# Designing a minibinder for a Streptomycetaceae acetyltransferase

A phenylalanine on one of the target's helices stands out at this site, with several binder side chains gathered around it and a glycine-rich loop nearby. The target is an acetyltransferase (GNAT) family protein from Streptomycetaceae, possibly a single domain of it, and the binder is an 85-residue minibinder. All structures and outcomes here are computed, and none has been checked by experiment.

Target sequence: MRTAVVPLEDIFALRWAVLRTGMPRASAEYPEDARDDVFHVAAYDEAGEVRGCVTFFPDPVPGRDGLAYRFRGMGSAPEVRGRGFGAAALLAGLRECAARGADLAWCNGRVSAAGFYEHFGFARVGEEFQLSPSGPHHVFVTADLDRRVPGEDPAAGREVVVDRP

Starting binder: EDLSEFRRLAREIKRKFESGDLEEVQKYIFDFYRRAIEEGSERAFEMLSKLIDYLIENGDEEQREFLEEIKEALEDFGNDHEFDE

This is the structural model for those sequences.
Amino acid sequence: MRTAVVPLEDIFALRWAVLRTGMPRASAEYPEDARDDVFHVAAYDEAGEVRGCVTFFPDPVPGRDGLAYRFRGMGSAPEVRGRGFGAAALLAGLRECAARGADLAWCNGRVSAAGFYEHFGFARVGEEFQLSPSGPHHVFVTADLDRRVPGEDPAAGREVVVDRP
Amino acid sequence: EDLSEFRRLAREIKRKFESGDLEEVQKYIFDFYRRAIEEGSERAFEMLSKLIDYLIENGDEEQREFLEEIKEALEDFGNDHEFDE
Repeated sequence: MRTAVVPLEDIFALRWAVLRTGMPRASAEYPEDARDDVFHVAAYDEAGEVRGCVTFFPDPVPGRDGLAYRFRGMGSAPEVRGRGFGAAALLAGLRECAARGADLAWCNGRVSAAGFYEHFGFARVGEEFQLSPSGPHHVFVTADLDRRVPGEDPAAGREVVVDRP
Repeated sequence: EDLSEFRRLAREIKRKFESGDLEEVQKYIFDFYRRAIEEGSERAFEMLSKLIDYLIENGDEEQREFLEEIKEALEDFGNDHEFDE
């Protein structure tokens, strides 16, 4: 499957259809969509249809130094659910974060998915908390193998590698 | 497209399942899933989906519950409903 960083308009219909099913269009608009530094990732099937999406924006992890991106709105089309389109968009977004000089990426993730986050190199941070009908969540943060952090290295170009098991 | 490594992983998953080593089954399913994403292989995902469904159909009650949780987790991981205030 192919992935790309895309404008909001390319992924909005999918986000709305799968994450705000049957709700008004405005419910699928995130405050972060208006930021200059937001980016969105699409994952495409072989026919060129958008089947996965995720949105990233800079947002510090409390108690952690360095440039961090938060992601939200990870989703996949129902007809291809479990076929990795959301996860592919996530992994492409992590590579884009690294290209932008990020040290970390993070989300509020379901505890039920902790095994997947951890298998993809995320670690739990802080305590479990409850969100809406979705149930218990943790903050999940990527491991950082790259010793270059913003503010410690020269201002020249950087490469950040996401730690993978 | 060379699916030989995915076929090997599928055989290992089935073997671990038959021996009752469900923690290893989960680990190998996650590894299969990650490799399928990294290679962009829709055929590997189809293979995994069919394997999970086969094992659900042929498992006892405990094994079926375990695999259904994994199947739900795979589907939920790709659909993230973060809270609204």

The binder's second and fourth helices meet that phenylalanine, target Phe116, and its tail runs past target Met74, Arg70 and Arg72. Each mutant is built on and compared with the current lead, initially the starting binder.

## 1. Position 83

The first mutant has tyrosine in place of Phe83, a tail residue that only grazes target Arg72, Asn108 and Leu131. The predicted result is a tie, and the edit is not kept. The tyrosine lies against target Arg20 and Pro133, while binder Arg34 loses its hydrogen bond to the backbone of target His119. The tail may be loose enough to trade one resting place for another.

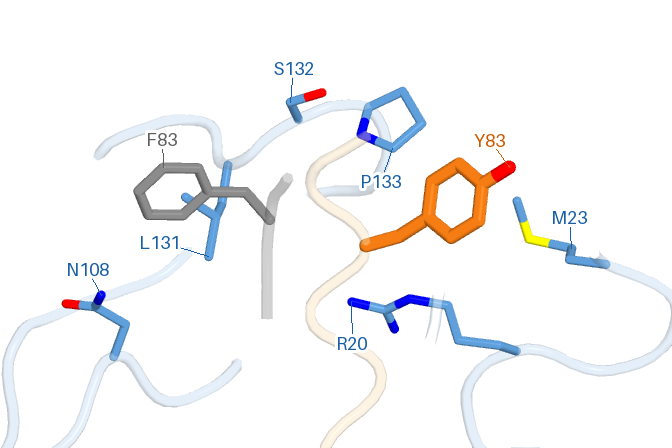
Tyrosine (orange) in place of Phe83 (gray), with target residues in blue, including Arg20, Asn108, Leu131 and Pro133. Throughout, dashed lines are the polar contacts of just the one model drawn; only those that persist from model to model count as bonds in the text.

## 2. Position 80

Glutamate goes in place of Asp80, a tail residue that touches target Met74 and pairs with it backbone to backbone. No predicted change follows, so aspartate stays. Glutamate keeps the same contacts, probably because a main-chain hydrogen bond depends little on side-chain length.

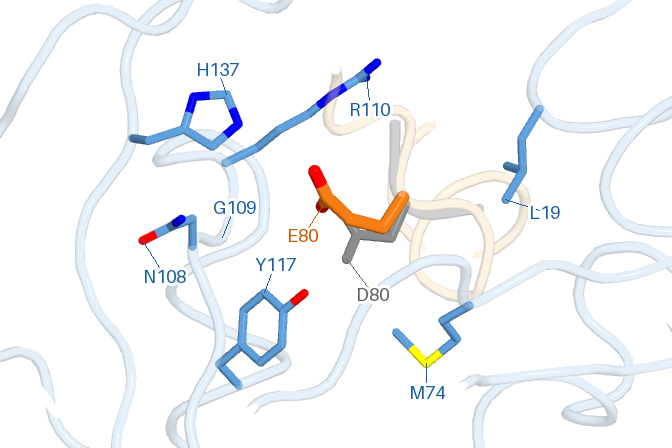
Glutamate in place of Asp80, near target Met74, Arg110 and Tyr117.

## 3. Positions 34 and 45

This mutant has phenylalanine in place of Arg34 and glutamate in place of Phe45. Arg34, on helix 2, rests on target His119 and Phe120 and bonds to the His119 backbone; Phe45, on helix 3, covers target Arg83 and Gly84.

The pair is expected to hurt and is dropped. The complex cannot be modelled reliably, leaving no new contacts to interpret. A charged group may be a poor substitute for a ring lying over glycine, but the edits cannot be separated.

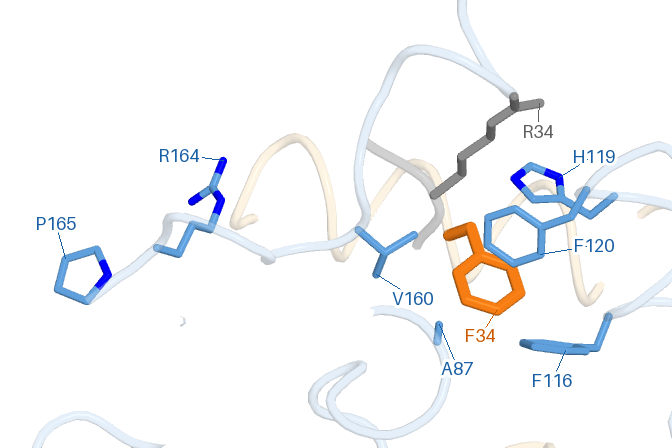
Phenylalanine in place of Arg34, with target Phe116, His119 and Phe120.

## 4. Positions 33 and 77

Here leucine goes in place of Tyr33 and isoleucine in place of Phe77. Both original rings touch target Phe116 and Phe120. Tyr33, on helix 2, also reaches Gly84, and Phe77, on helix 4, reaches Met74, Ala87 and Tyr117.

The mutant scores below the current lead and is discarded. Its placement on the target is uncertain. Smaller aliphatic side chains plausibly underfill this aromatic patch, though either edit could be responsible.

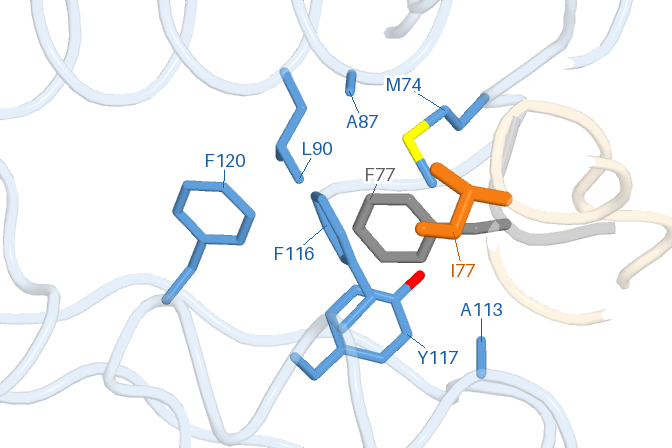
Isoleucine in place of Phe77, among target Ala87, Phe116, Tyr117 and Phe120.

## 5. Positions 34, 45 and 76

The edits are glutamine in place of Arg34, tyrosine in place of Phe45 and serine in place of Asp76. Arg34 contacts target His119 and Phe120, Phe45 covers Arg83 and Gly84, and Asp76, on helix 4, forms a salt bridge with Arg110.

The predicted loss is large, and none is kept. Again no dependable binding geometry emerges. Serine cannot supply the salt bridge, which may contribute, but this is also another losing mutant that alters Phe45.

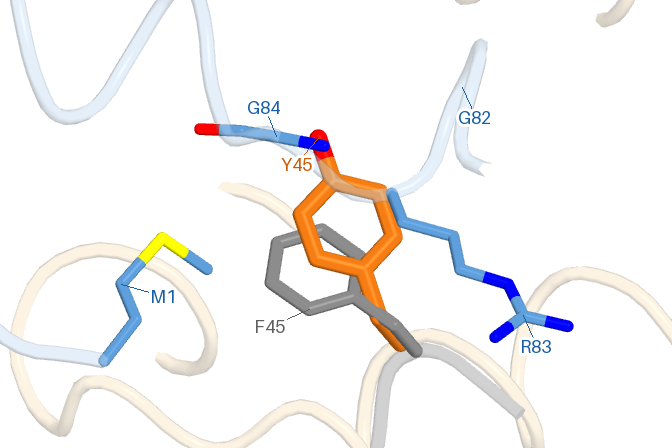
Tyrosine in place of Phe45, beside target Met1, Arg83 and Gly84.

## 6. Position 30

Isoleucine goes in place of Phe30, which lies on helix 2 against target Gly115, Phe116 and His119. This edit is computed to be favorable, and the mutant becomes the current lead.

Isoleucine touches the same residues. Binder Leu74 now reaches target Gly82, Phe77 reaches Ala113 and Phe83 reaches Arg20, although the backbone bonds from Arg34 to target His119 and from Gly40 to target Met1 disappear. A more compact hydrophobe may let the neighboring helix settle closer.

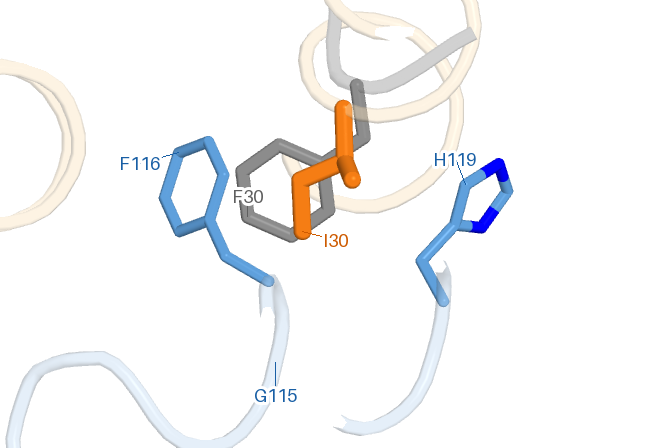
Isoleucine in place of Phe30, against target Gly115, Phe116 and His119.

## 7. Position 78

This mutant has aspartate in place of Gly78, at the end of helix 4, where the glycine makes a main-chain hydrogen bond with target Ser76. It outperforms the current lead in silico and replaces it.

The aspartate hydrogen bonds to Ser76 and to the target backbone from Gly82 through Ala87, where the glycine-rich loop enters a helix. Backbone amides at the start of a helix suit a negative charge, which likely explains the gain. It comes despite the loss of binder Glu82's salt bridge with target Arg72.

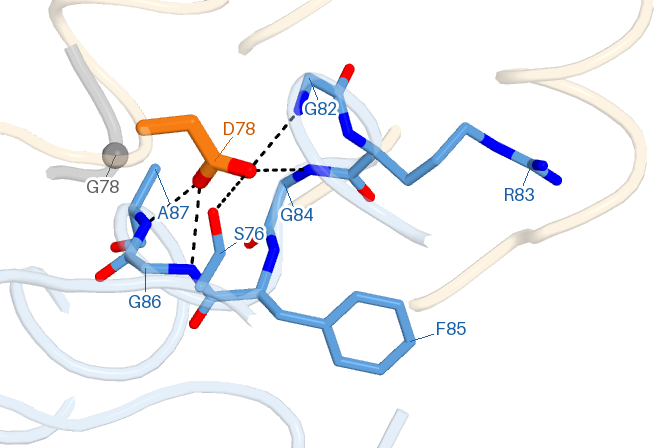
Aspartate in place of Gly78, with target Ser76 and Gly82 through Ala87.

## 8. Positions 34, 74 and 82

Tyrosine goes in place of Arg34, tyrosine in place of Leu74 and arginine in place of Glu82. Arg34 touches target His119 and Phe120, and Leu74, on helix 4, touches Gly82 and Phe116. Glu82, in the tail, forms a salt bridge with target Arg70 and a hydrogen bond with Asn108.

The combination is computed to be unfavorable and is set aside. Both tyrosines keep their predecessors' partners, but the new arginine moves to target Val18, Leu19, Thr21 and Ser134. Reversing the charge beside target Arg70 is a likely cost. Binder Tyr33 and Ile37 also lose some packing, so added bulk may share the blame.

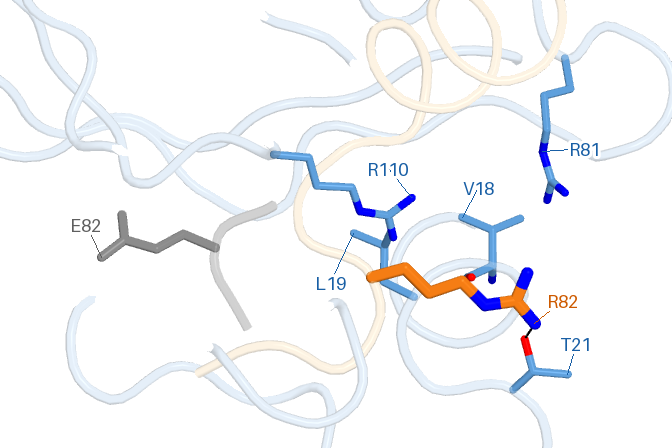
Arginine in place of Glu82, near target Val18, Leu19 and Thr21, with the old binder overlaid on the new pose.

## 9. Positions 31 and 40

The edits are glutamate in place of Asp31 and leucine in place of Gly40. Asp31, on helix 2, touches target His119, while Gly40, in the following loop, pairs with the backbone of target Met1.

Together they are expected to help, and both enter the current lead. Glu31 hydrogen bonds to His119, Leu40 leans on Met1, and binder Glu42 gains contacts with target Met1 and Asp45. Longer reach at 31 and nonpolar contact at 40 are both plausible causes.

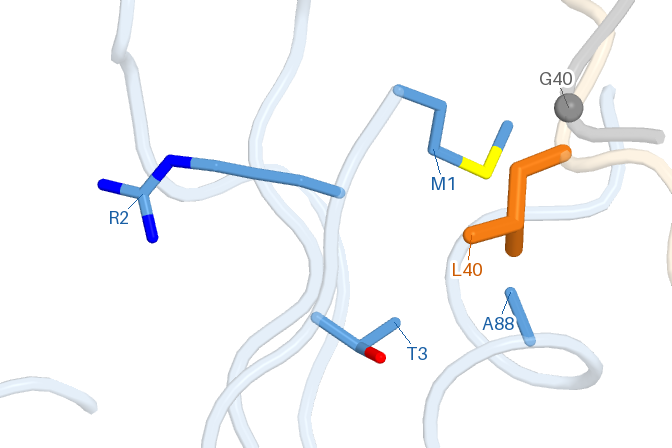
Leucine in place of Gly40, near target Met1, Arg2, Thr3 and Ala88.

## 10. Position 81

Glycine goes in place of His81, a tail residue resting on target Leu19. The mutant scores level with the current lead, so histidine remains. Glycine gives up the Leu19 contact and makes a main-chain hydrogen bond with target Gly73, suggesting that backbone pairing can compensate for this side chain.

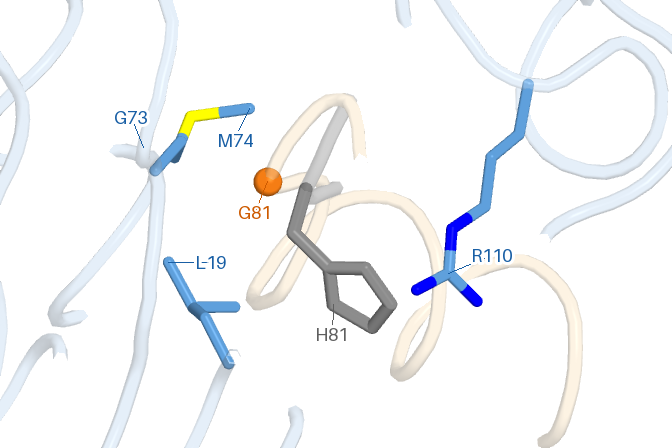
Glycine in place of His81, near target Leu19, Gly73 and Met74.

## 11. Positions 37, 77 and 83

This mutant has valine in place of Ile37, tyrosine in place of Phe77 and arginine in place of Phe83. Ile37, on helix 2, contacts target Ala87, Ala88, Leu91 and Phe120. Phe77 sits among Ala87, Leu90, Ala113, Phe116, Tyr117 and Phe120, and Phe83 touches Arg20.

The result is a predicted gain, and all three edits are carried forward. Val37 and Tyr77 keep the same partners. The new arginine touches target Pro133 and bonds through its backbone to Ser134, but also brings its charge close to Arg20. These contacts do not clearly explain the gain.

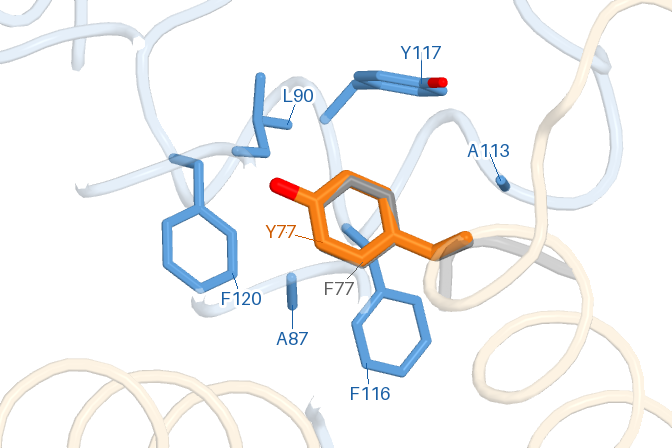
Tyrosine in place of Phe77, among target Leu90, Ala113, Phe116, Tyr117 and Phe120.

## 12. Positions 77 and 85

Phenylalanine goes in place of Tyr77, within the pocket lined by target Phe116, Tyr117 and Phe120, and glutamine in place of Glu85, the terminal residue that brushes target Arg20. The pair is computed to be neutral and is not adopted.

The ring keeps its neighbors and adds target Met74, while Gln85 only skims Arg20 and Pro133. The tyrosine hydroxyl appears dispensable, which points toward position 37 or 83 for the previous gain.

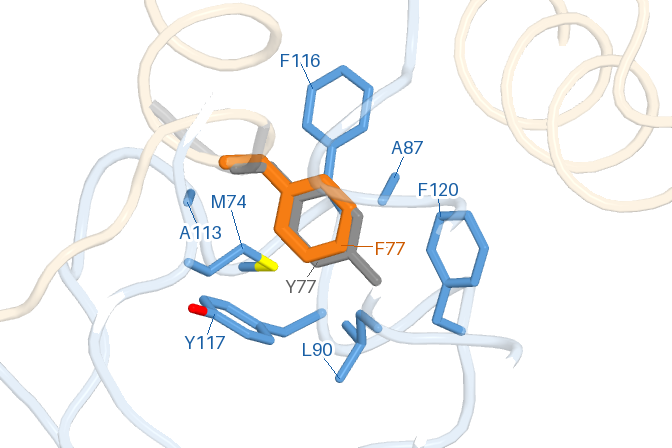
Phenylalanine in place of Tyr77, among target Met74, Phe116, Tyr117 and Phe120.

## 13. Positions 37, 73 and 82

The edits are leucine in place of Val37, leucine in place of Ala73 and tyrosine in place of Glu82. Val37 contacts target Ala87, Ala88, Leu91 and Phe120; Ala73, on helix 4, lies against Phe116; and Glu82 bonds to Arg70 and Asn108.

This mutant scores far below the current lead and is discarded. The binder shifts on the target: Leu37 loses Phe120, Leu73 and Ile30 lose Phe116, and Tyr82 finds no stable partner. The leucines may crowd the helical interface just as the tail loses its salt bridge, though no edit is isolated.

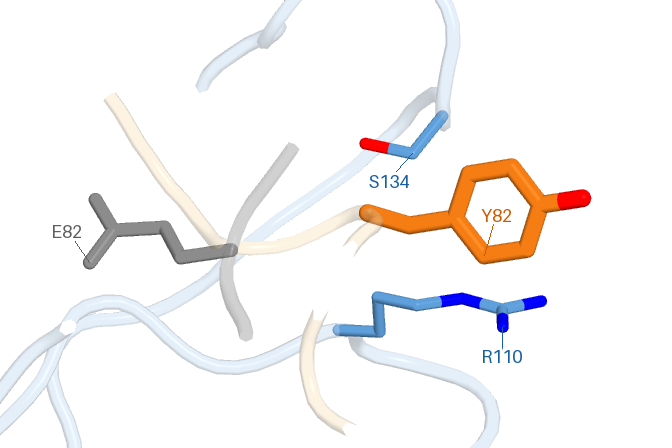
Tyrosine in place of Glu82, near target Arg110 and Ser134, with the old binder overlaid on the new pose.

## 14. Position 85

Glutamine goes in place of Glu85 alone, where the binder's terminus brushes target Arg20. The prediction is essentially unchanged, and glutamate stays. Glutamine makes only glancing contact with Arg20 and Pro133, so this side chain's charge seems unimportant. That supports reading tyrosine and phenylalanine as equivalent at 77.

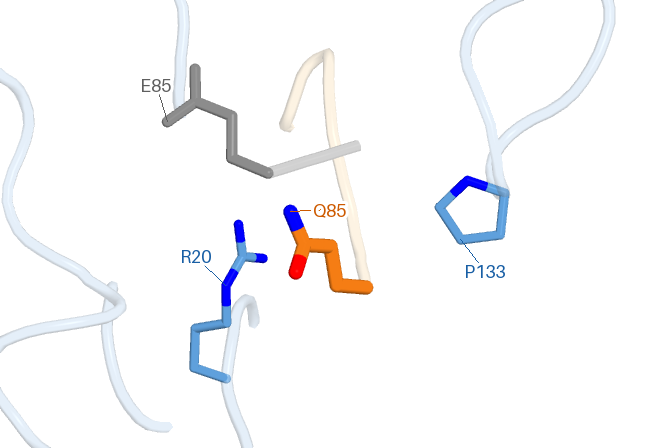
Glutamine in place of Glu85, near target Arg20 and Pro133, with the old binder overlaid on the new pose.

## 15. Position 34

This mutant has tyrosine in place of Arg34, which now touches only target Phe120. It is expected neither to help nor to hurt, and arginine is retained. Tyrosine contacts both His119 and Phe120, so the position seems to accept a ring. The loss in mutant 8 therefore more likely comes from position 74 or 82.

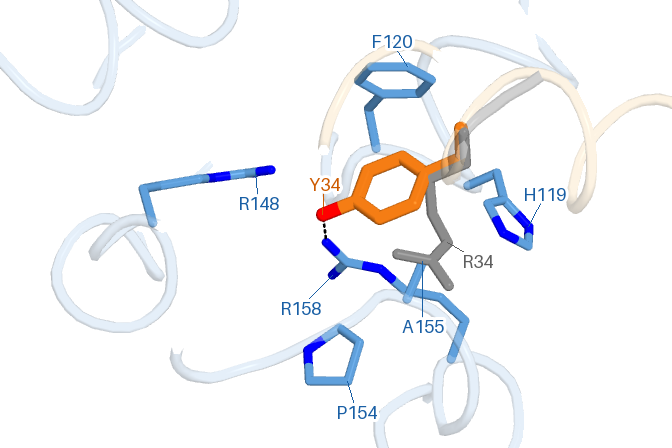
Tyrosine in place of Arg34, with target residues including His119 and Phe120.

## The resulting design

Mutant 11 is the best overall, scoring far above the starting binder with a confidently modelled interface. It carries Ile30, Glu31, Val37, Leu40, Tyr77, Asp78 and Arg83.

Final binder: EDLSEFRRLAREIKRKFESGDLEEVQKYIIEFYRRAVEELSERAFEMLSKLIDYLIENGDEEQREFLEEIKEALEDYDNDHERDE

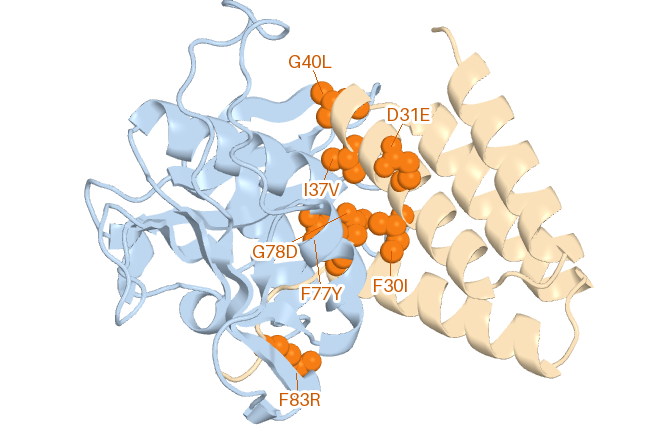
The final complex, with the target pale blue, the binder pale orange and side chains that differ from the start as orange spheres.

## What this target wants

The predictions favor an aromatic core with compact neighbors. Phenylalanine or tyrosine at binder position 77 fills the pocket at target Phe116, Tyr117 and Phe120, supported by Tyr33. Around it, isoleucine is preferred to phenylalanine at 30, and valine or isoleucine at 37 and alanine at 73 fit the target's helices. Phe45 covers target Arg83 and Gly84, and Leu40 meets Met1.

They also favor well-placed acids. The clearest is binder Asp78, facing the target backbone from Gly82 to Ala87. Binder Asp76 and Asp80 pair with target Arg110, and binder Glu82 with Arg70. Positions 34, 81 and 85 tolerate at least some substitution.

The changes to avoid are removing the rings at 33 and 77, replacing Phe45, putting leucine at 37 and 73, and giving up the acids at 76 or 82. Each appears only in mutants with several edits, so the predicted losses warn against those combinations without establishing any single cause.